Mutating a nanobody against a bacterial SnoaL-like protein

The target was a bacterial SnoaL-like domain-containing protein.

Target sequence: MSDSISTFFDAWQIEDANDRLDQITRAVTVGILYDDPRTPNTVTGIDALSHYVGMFSANAPGWSAKVVSKDTIGNVTRANIAFSGLDPDGVEKTQIGQYFVEKEGDLISRMVGFVGTGEQ

Starting nanobody, numbered sequentially along the chain: EVQLVESGGRLVRTGGSLRLSCAASGSTASKYIIGWFRQAPGKEREVVALITGSGSSTWHADFVKGRFTISRDNAKNTVYLQMNSLKPEDTAVYYCAAHWPFSEDPYWGQGTQVTVSS

Here is the predicted structure of the unmutated complex.
């Protein structure tokens, strides 16, 4: 049984827009608020989020996202995500993203992502 | 590896227009998402617009929506930012950056200064 965080990140490998939208709809609230370092503005709502995720999946075919660890305190989950695939030179890469997730019930209501784990 | 050079920044009057260019080089440059970013003195660098490697999808910040347009000509390996209806608050150094979607370290250009006068 997948939780909503795993369900959401499984959508990052889905290139078909309808399938991606269906997957995201199962993971997030209708009013989802999403931010990461590349979002020009907070991405609001399921359709906008699916389009945003699709921008990356279309630009990085064959890549996938996998939840590698989670810790929850109160209503906030810190999740580490491994994005893996071949870079433009054909070299295998794994990139870590750290996400802070809030939920309403079982569904994600807010998510803020960072690149890496902050160590440097 | 990707190298980026911005050009086209200059002094313009409020309400004016300007087109910035980001010349990309490297054998894989057309595979990267290219973004325009800006940084005003004393402020953090902020995202202005993004475009996919193919040019099939774009994304613009709300503060520039309807005024700025990102575009891409992969035959020339160049990404453009068309800036219309310029305001003094658009004054900044404008940078282009090439992102592989999940990379920690984008390739950055050196920047081009845009100054918008009253």
């Amino acid at each position: 049984m997948s939780d909503s965080i795993s369900t959401f990140f499984d959508a990052w490998q889905i290139e078909d827009a309808n399938d991606r939208l269906d997957q995201i709809t199962r993971a997030v609230t209708v009013g989802i608020l999403y931010d990461d370092p590349r979002t020009p503005n907070t991405v609001t709502g399921i359709d906008a989020l699916s389009h945003y995720v699709g921008m990356f999946s279309a630009n990085a075919p064959g890549w996938s996202a996998k939840v590698v660890s989670k810790d929850t305190i109160g209503n906030v989950t810190r999740a580490n995500i491994a994005f893996s695939g071949l870079d433009p030179d054909g070299v295998e890469k794994t990139q870590i993203g750290q996400y802070f997730v809030e939920k309403e019930g079982d569904l994600i209501s807010r998510m803020v992502g960072f690149v890496g784990t902050g160590e440097q | 590896e990707v190298q980026l050079v911005e050009s086209g920044g200059r002094l313009v009057r409020t309400g004016g227009s300007l087109r910035l260019s980001c010349a990309a080089s490297g054998s894989t440059a057309s595979k990267y998402i290219i973004g325009w970013f800006r940084q005003a003195p004393g402020k953090e660098r902020e995202v202005v617009a993004l475009i996919t490697g193919s040019g099939s999808s774009t994304w613009h910040a709300d503060f520039v929506k309807g005024r700025f347009t990102i575009s891409r000509d992969n035959a020339k390996n160049t990404v453009y930012l068309q800036m219309n209806s310029l305001k003094p608050e658009d004054t900044a150094v404008y940078y282009c950056a090439a992102h592989w979607p999940f990379s920690e370290d984008p390739y950055w250009g050196q920047g081009t200064q845009v100054t918008v006068s009253s």

All structures and outcomes described here were computed rather than measured, and remain unverified predictions.

Trial 1 made L50Y+S57N+W100F, which I'd call neutral for predicted binding. Binder position 50 moved from target R38 to M55 and F56, while position 57 traded a hydrogen bond with target H51 for contact with M55. Binder F100 kept the tryptophan's partners, suggesting that a smaller ring sufficed. The starting design remained the baseline.

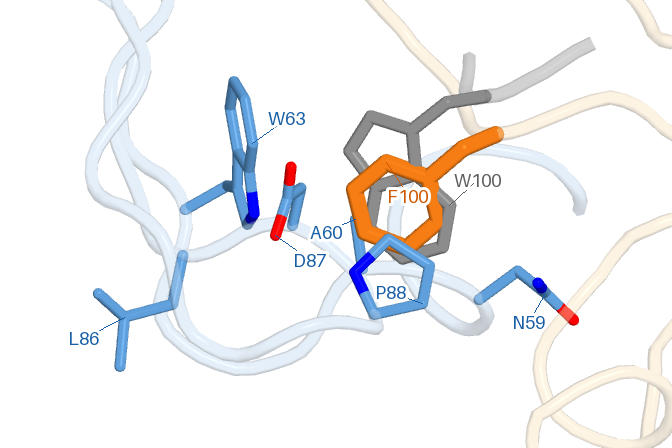
W100F beside target A60, W63, D87 and P88, with the old side chain gray, the new one orange and target residues blue. Only one of the repeated predictions is pictured each time, with dashes for its possible hydrogen bonds; the text counts only contacts that most of the models share.

In trial 2, the modeled complex suggested that L50F+I51Y+W59L+S103R loosened binding. Binder L59 reached target M55 but gave up V43 and H51, and hydrogen bonds to target N59 and H51 disappeared nearby. Binder Y51 and R103 offered little contact in return. The set was dropped.

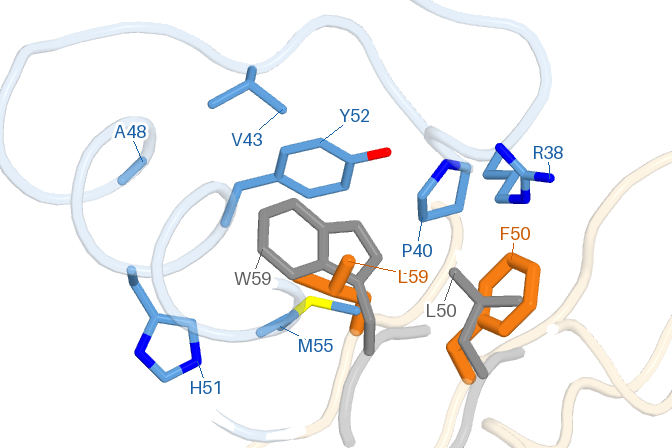
W59L and L50F near target R38, P40, H51, Y52 and M55.

Trial 3 introduced I33L+L50Y+W100F+P101M, and its predicted effect was favorable. Binder M101 reached target W63 and F83, and its backbone hydrogen-bonded to target R38. Binder Y50 also bonded to that arginine's backbone. Flexible, nonpolar methionine plausibly suited the aromatic patch, though no mutation could be credited alone. All four entered the baseline.

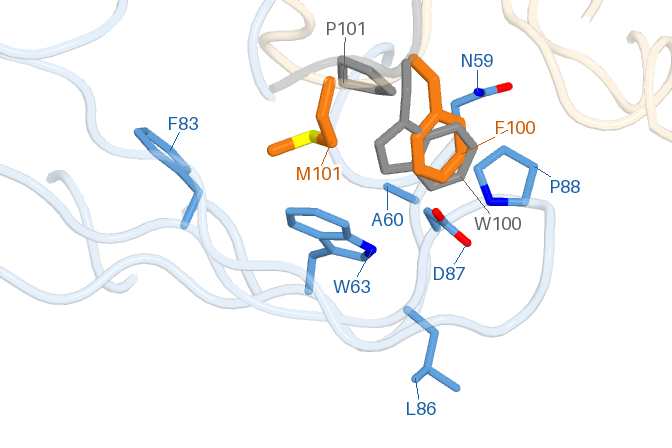
W100F and P101M among target A60, W63, F83 and P88.

Swapping in W59F+H99D+F100Q in trial 4 left predicted binding about equal. Binder D99 formed a salt bridge with target R38, and binder Q100 hydrogen-bonded to the backbone of target N59. Lost hydrogen bonds to target P88 and Q95 may have offset these gains. The baseline stood.

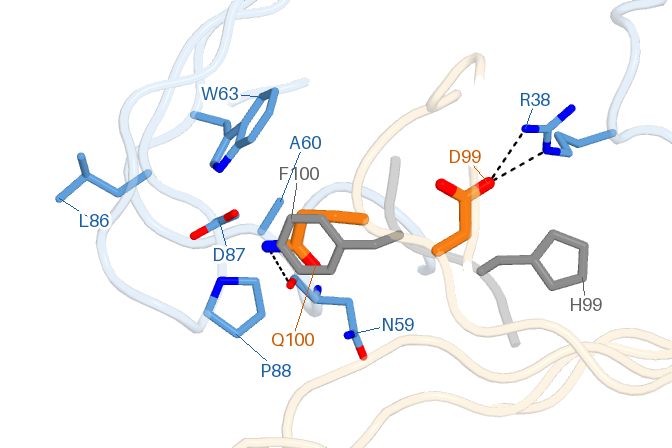
F100Q and H99D near target R38, N59, W63 and P88.

In trial 5, the S57Y+H99F+P106D form was predicted to outperform the baseline. Where serine had only grazed the target, binder Y57 lay along helical target residues H51, G54, M55 and A58 and hydrogen-bonded to R20. Binder F99 stayed against target R38, and binder D106 gained a salt bridge to it. Broader coverage and charge pairing probably helped, and all three mutations were carried forward.

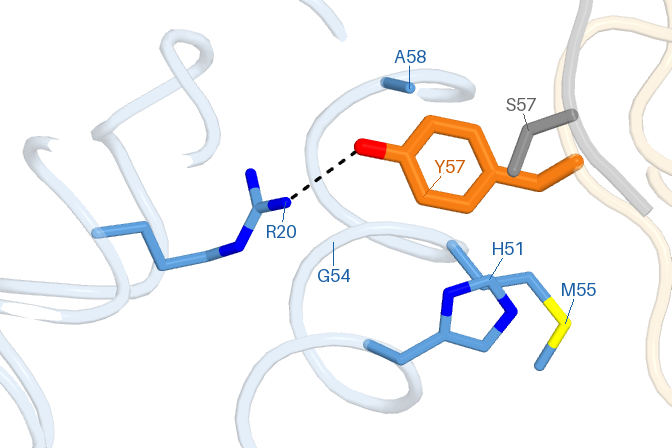
S57Y beside target R20, H51, G54, M55 and A58.

Following D106K in trial 6, the modeled complex was less stable. The salt bridge to target R38 vanished, and lysine found no lasting partner. This lone mutation supported the value of a negative charge near that arginine, and binder D106 stayed.

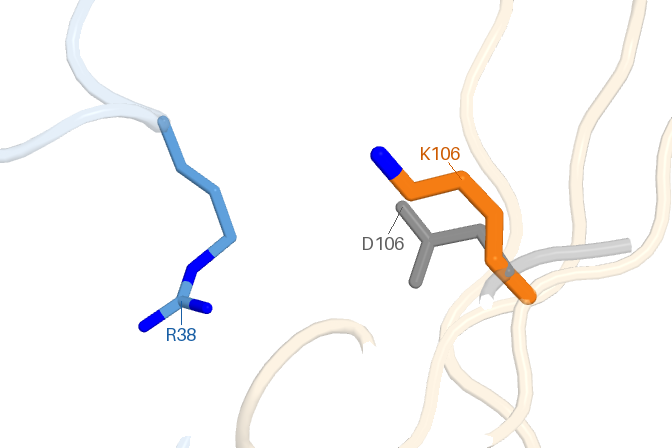
D106K near target R38.

I'd call trial 7, S56D+Y57R+F102M, a loser for predicted binding. Of the tyrosine's contacts, binder R57 kept only target A58. Binder M102 held target F83 and Q95 but lost W12, D36, R38 and F56. Removing either ring could have been costly, and the set was discarded.

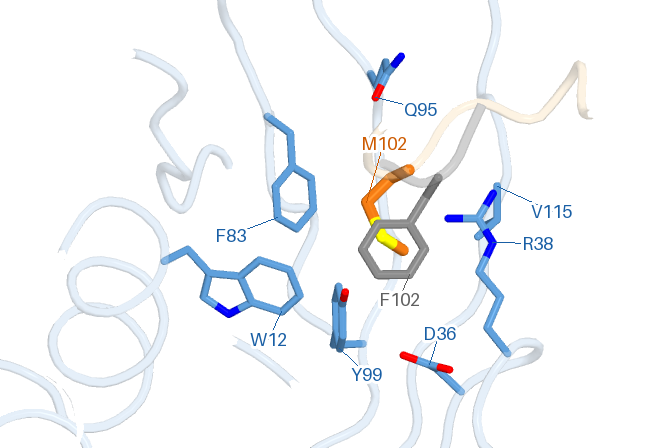
F102M among target W12, D36, R38, F83 and Q95.

In trial 8, the model suggested that L33N+Y50F+M101Y+S103W greatly loosened binding. Binder W103 spread across target D36, P37, F83, Y99 and their neighbors, yet binder positions 50, 101 and 103 all lost hydrogen bonds with target R38. The binder's backbone also let go of target N59. The added bulk may have displaced the loops, and nothing was kept.

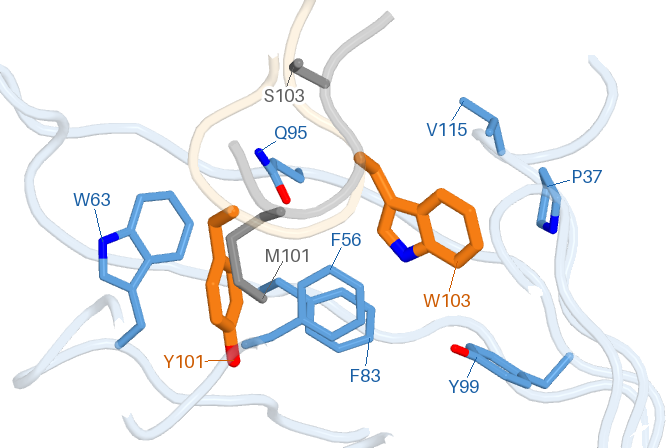
M101Y and S103W among target P37, F56, W63, F83 and Y99.

Trial 9 tested F100M alone, with a strongly unfavorable predicted effect. Methionine retained target W63 and P88 but lost A60 and D87, and its backbone hydrogen bond moved from target Q95 to R38. Neighboring binder M101 lost target A60 and W63, suggesting that position 100 helped seat the loop. Glutamine had been tolerated in trial 4's combination, so a ring was not clearly essential. Binder F100 stayed.

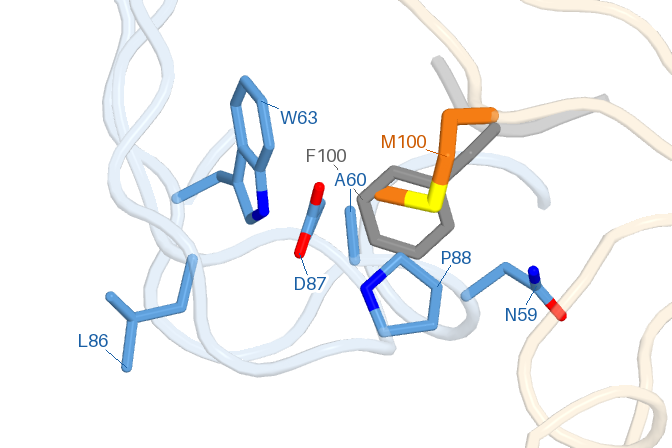
F100M beside target A60, W63, D87 and P88.

Swapping in E104D in trial 10 gave an about equally good predicted binder. The shorter side chain no longer reached target V115, which implied that this contact mattered little. The baseline was unchanged.

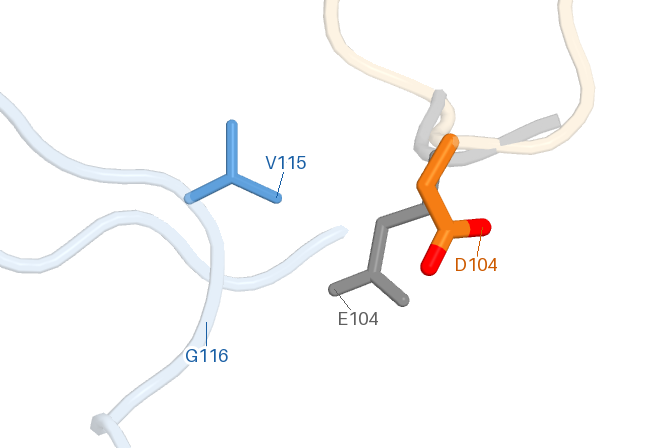
E104D near target V115 and G116.

In trial 11, the L33M+Y50L+Y57L+F99I form was predicted to perform on a par with the baseline. The leucines lost the tyrosines' hydrogen bonds to target R38 and R20, while binder W59 and A61 picked up target M55 and P40, respectively. These contacts did not readily explain the tie. The baseline was retained.

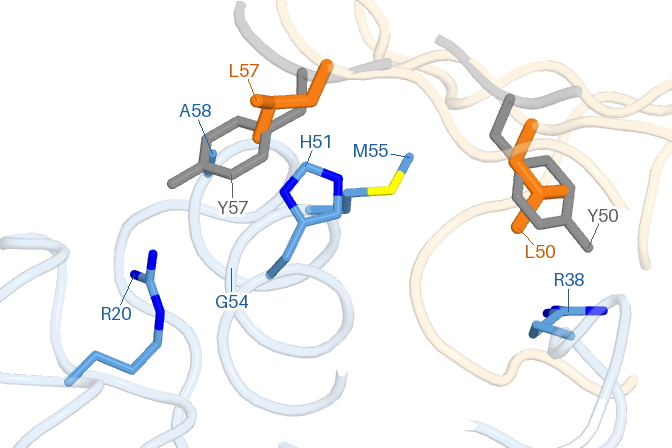
Y57L and Y50L near target R20, R38, H51 and M55.

Following Y32D+Y50N+S103G+D106N in trial 12, the complex was predicted to be far less stable. The replaced residues had touched target P88 or bonded to target R38. The variant could not be placed reliably, so its contacts and the cause remained uncertain. It was set aside.

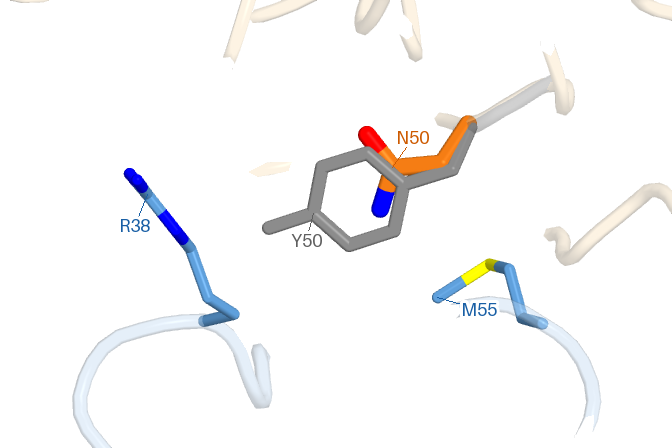
Y50N near target R38 and M55, with the variant superimposed on the baseline's pose.

I'd call trial 13, L33Y+T52H+W59Y+F102H, a heavy loser for predicted binding. The more polar binder H102 lost target R38, F56 and Q95, while binder G53 and Y57 lost hydrogen bonds to target N59 and R20. New hydrogen bonds elsewhere apparently could not compensate, and the baseline held.

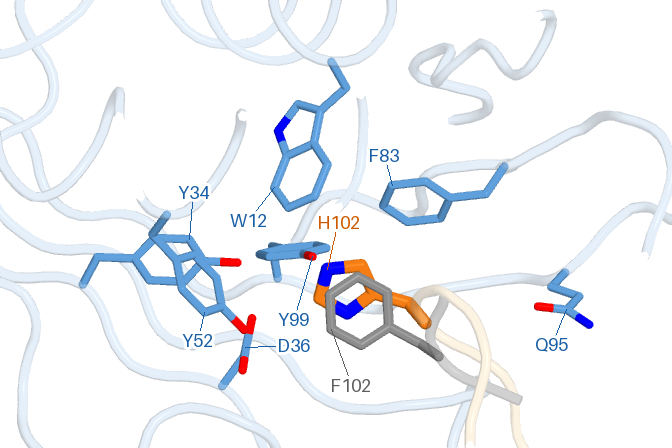
F102H among target W12, D36, F83 and Q95.

In trial 14, the modeled complex suggested that Y50Q+S103D+E104N weakened binding. Binder Q50 kept target M55 but lost R38, whereas binder D103 preserved its backbone bond to that arginine. Binder N104 only brushed target V115, a contact that had seemed dispensable. Position 50 was thus a plausible but unproven cause, and the set was rejected.

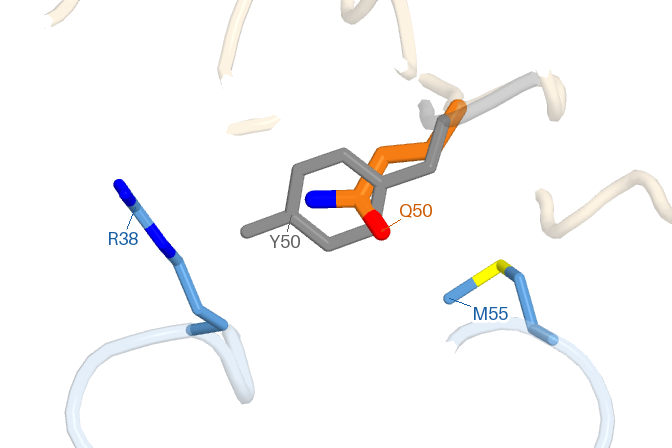
Y50Q beside target R38 and M55.

Trial 15 combined Y50F+Y57W+W59K, and the predicted effect was strongly unfavorable. With the tyrosine hydroxyls went the hydrogen bonds to target R38 and R20, and binder K59 and T58 lost target H51. Since trial 11 had tolerated losing both tyrosines, the incoming side chains may have fitted poorly. None was adopted.

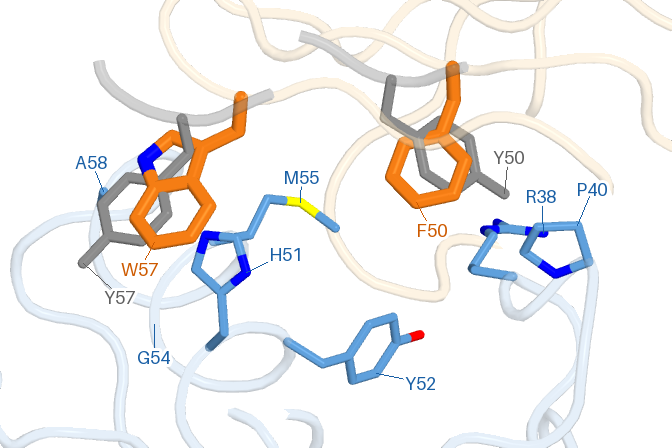
Y57W and Y50F near target R38, P40, H51 and M55.

Swapping in L33I in trial 16 made a stronger predicted binder. Restoring the original isoleucine kept target F56 and N59 and gave up M55, so the contacts did not explain the gain. The result suggested that trial 3 had succeeded despite I33L, and this variant became the baseline.

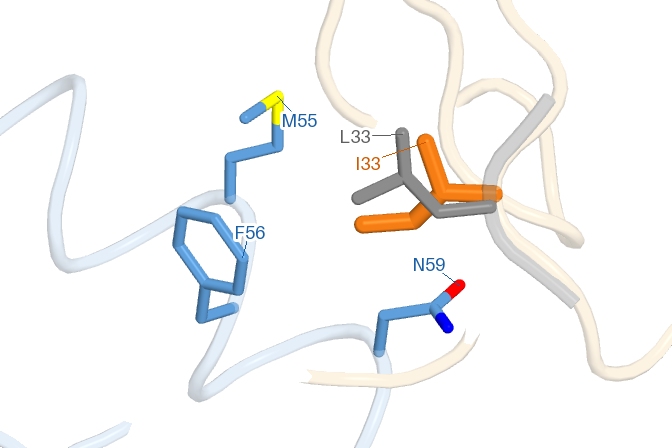
L33I beside target M55, F56 and N59.

The best design came from trial 16. It carried L50Y+S57Y+H99F+W100F+P101M+P106D and was predicted to bind far better than the start.

Final sequence: EVQLVESGGRLVRTGGSLRLSCAASGSTASKYIIGWFRQAPGKEREVVAYITGSGSYTWHADFVKGRFTISRDNAKNTVYLQMNSLKPEDTAVYYCAAFFMFSEDDYWGQGTQVTVSS

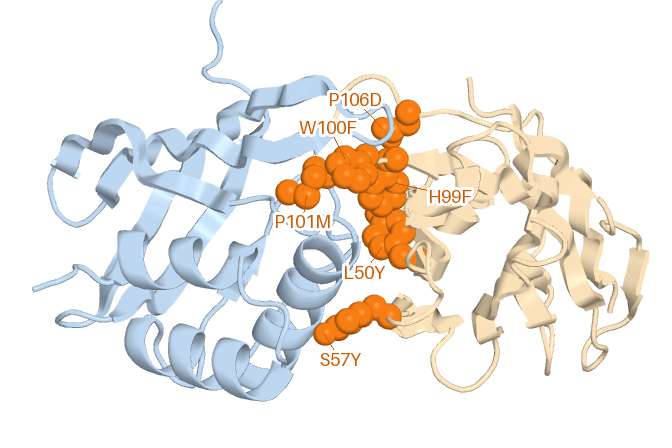
The whole final complex, with the target pale blue, the binder pale orange and side chains that differ from the start as orange spheres.

Overall, the predictions favored a nonpolar stretch in the binder's third binding loop, CDR3: F100 against target A60, W63 and P88, followed by M101 and F102 among the target's aromatic W12, F56, W63 and F83. They also favored surrounding target R38 with an acidic binder D106, hydrogen bonds from the loop's backbone, and binder Y50. Along the target helix from H51 to N59, they preferred isoleucine to leucine at binder position 33. Tyrosines suited binder positions 50 and 57, although leucines were tolerated in one combination, and binder E104 could be shortened with little effect.

The clearest things to avoid in the binder were methionine at 100 and lysine at 106, each tested alone. Combined mutations argued less directly against replacing F102, placing bulky rings at 101 and 103, or putting polar amides at 50. Extra contact was not enough to improve predicted binding when hydrogen bonds to target R38 and N59 were lost in exchange.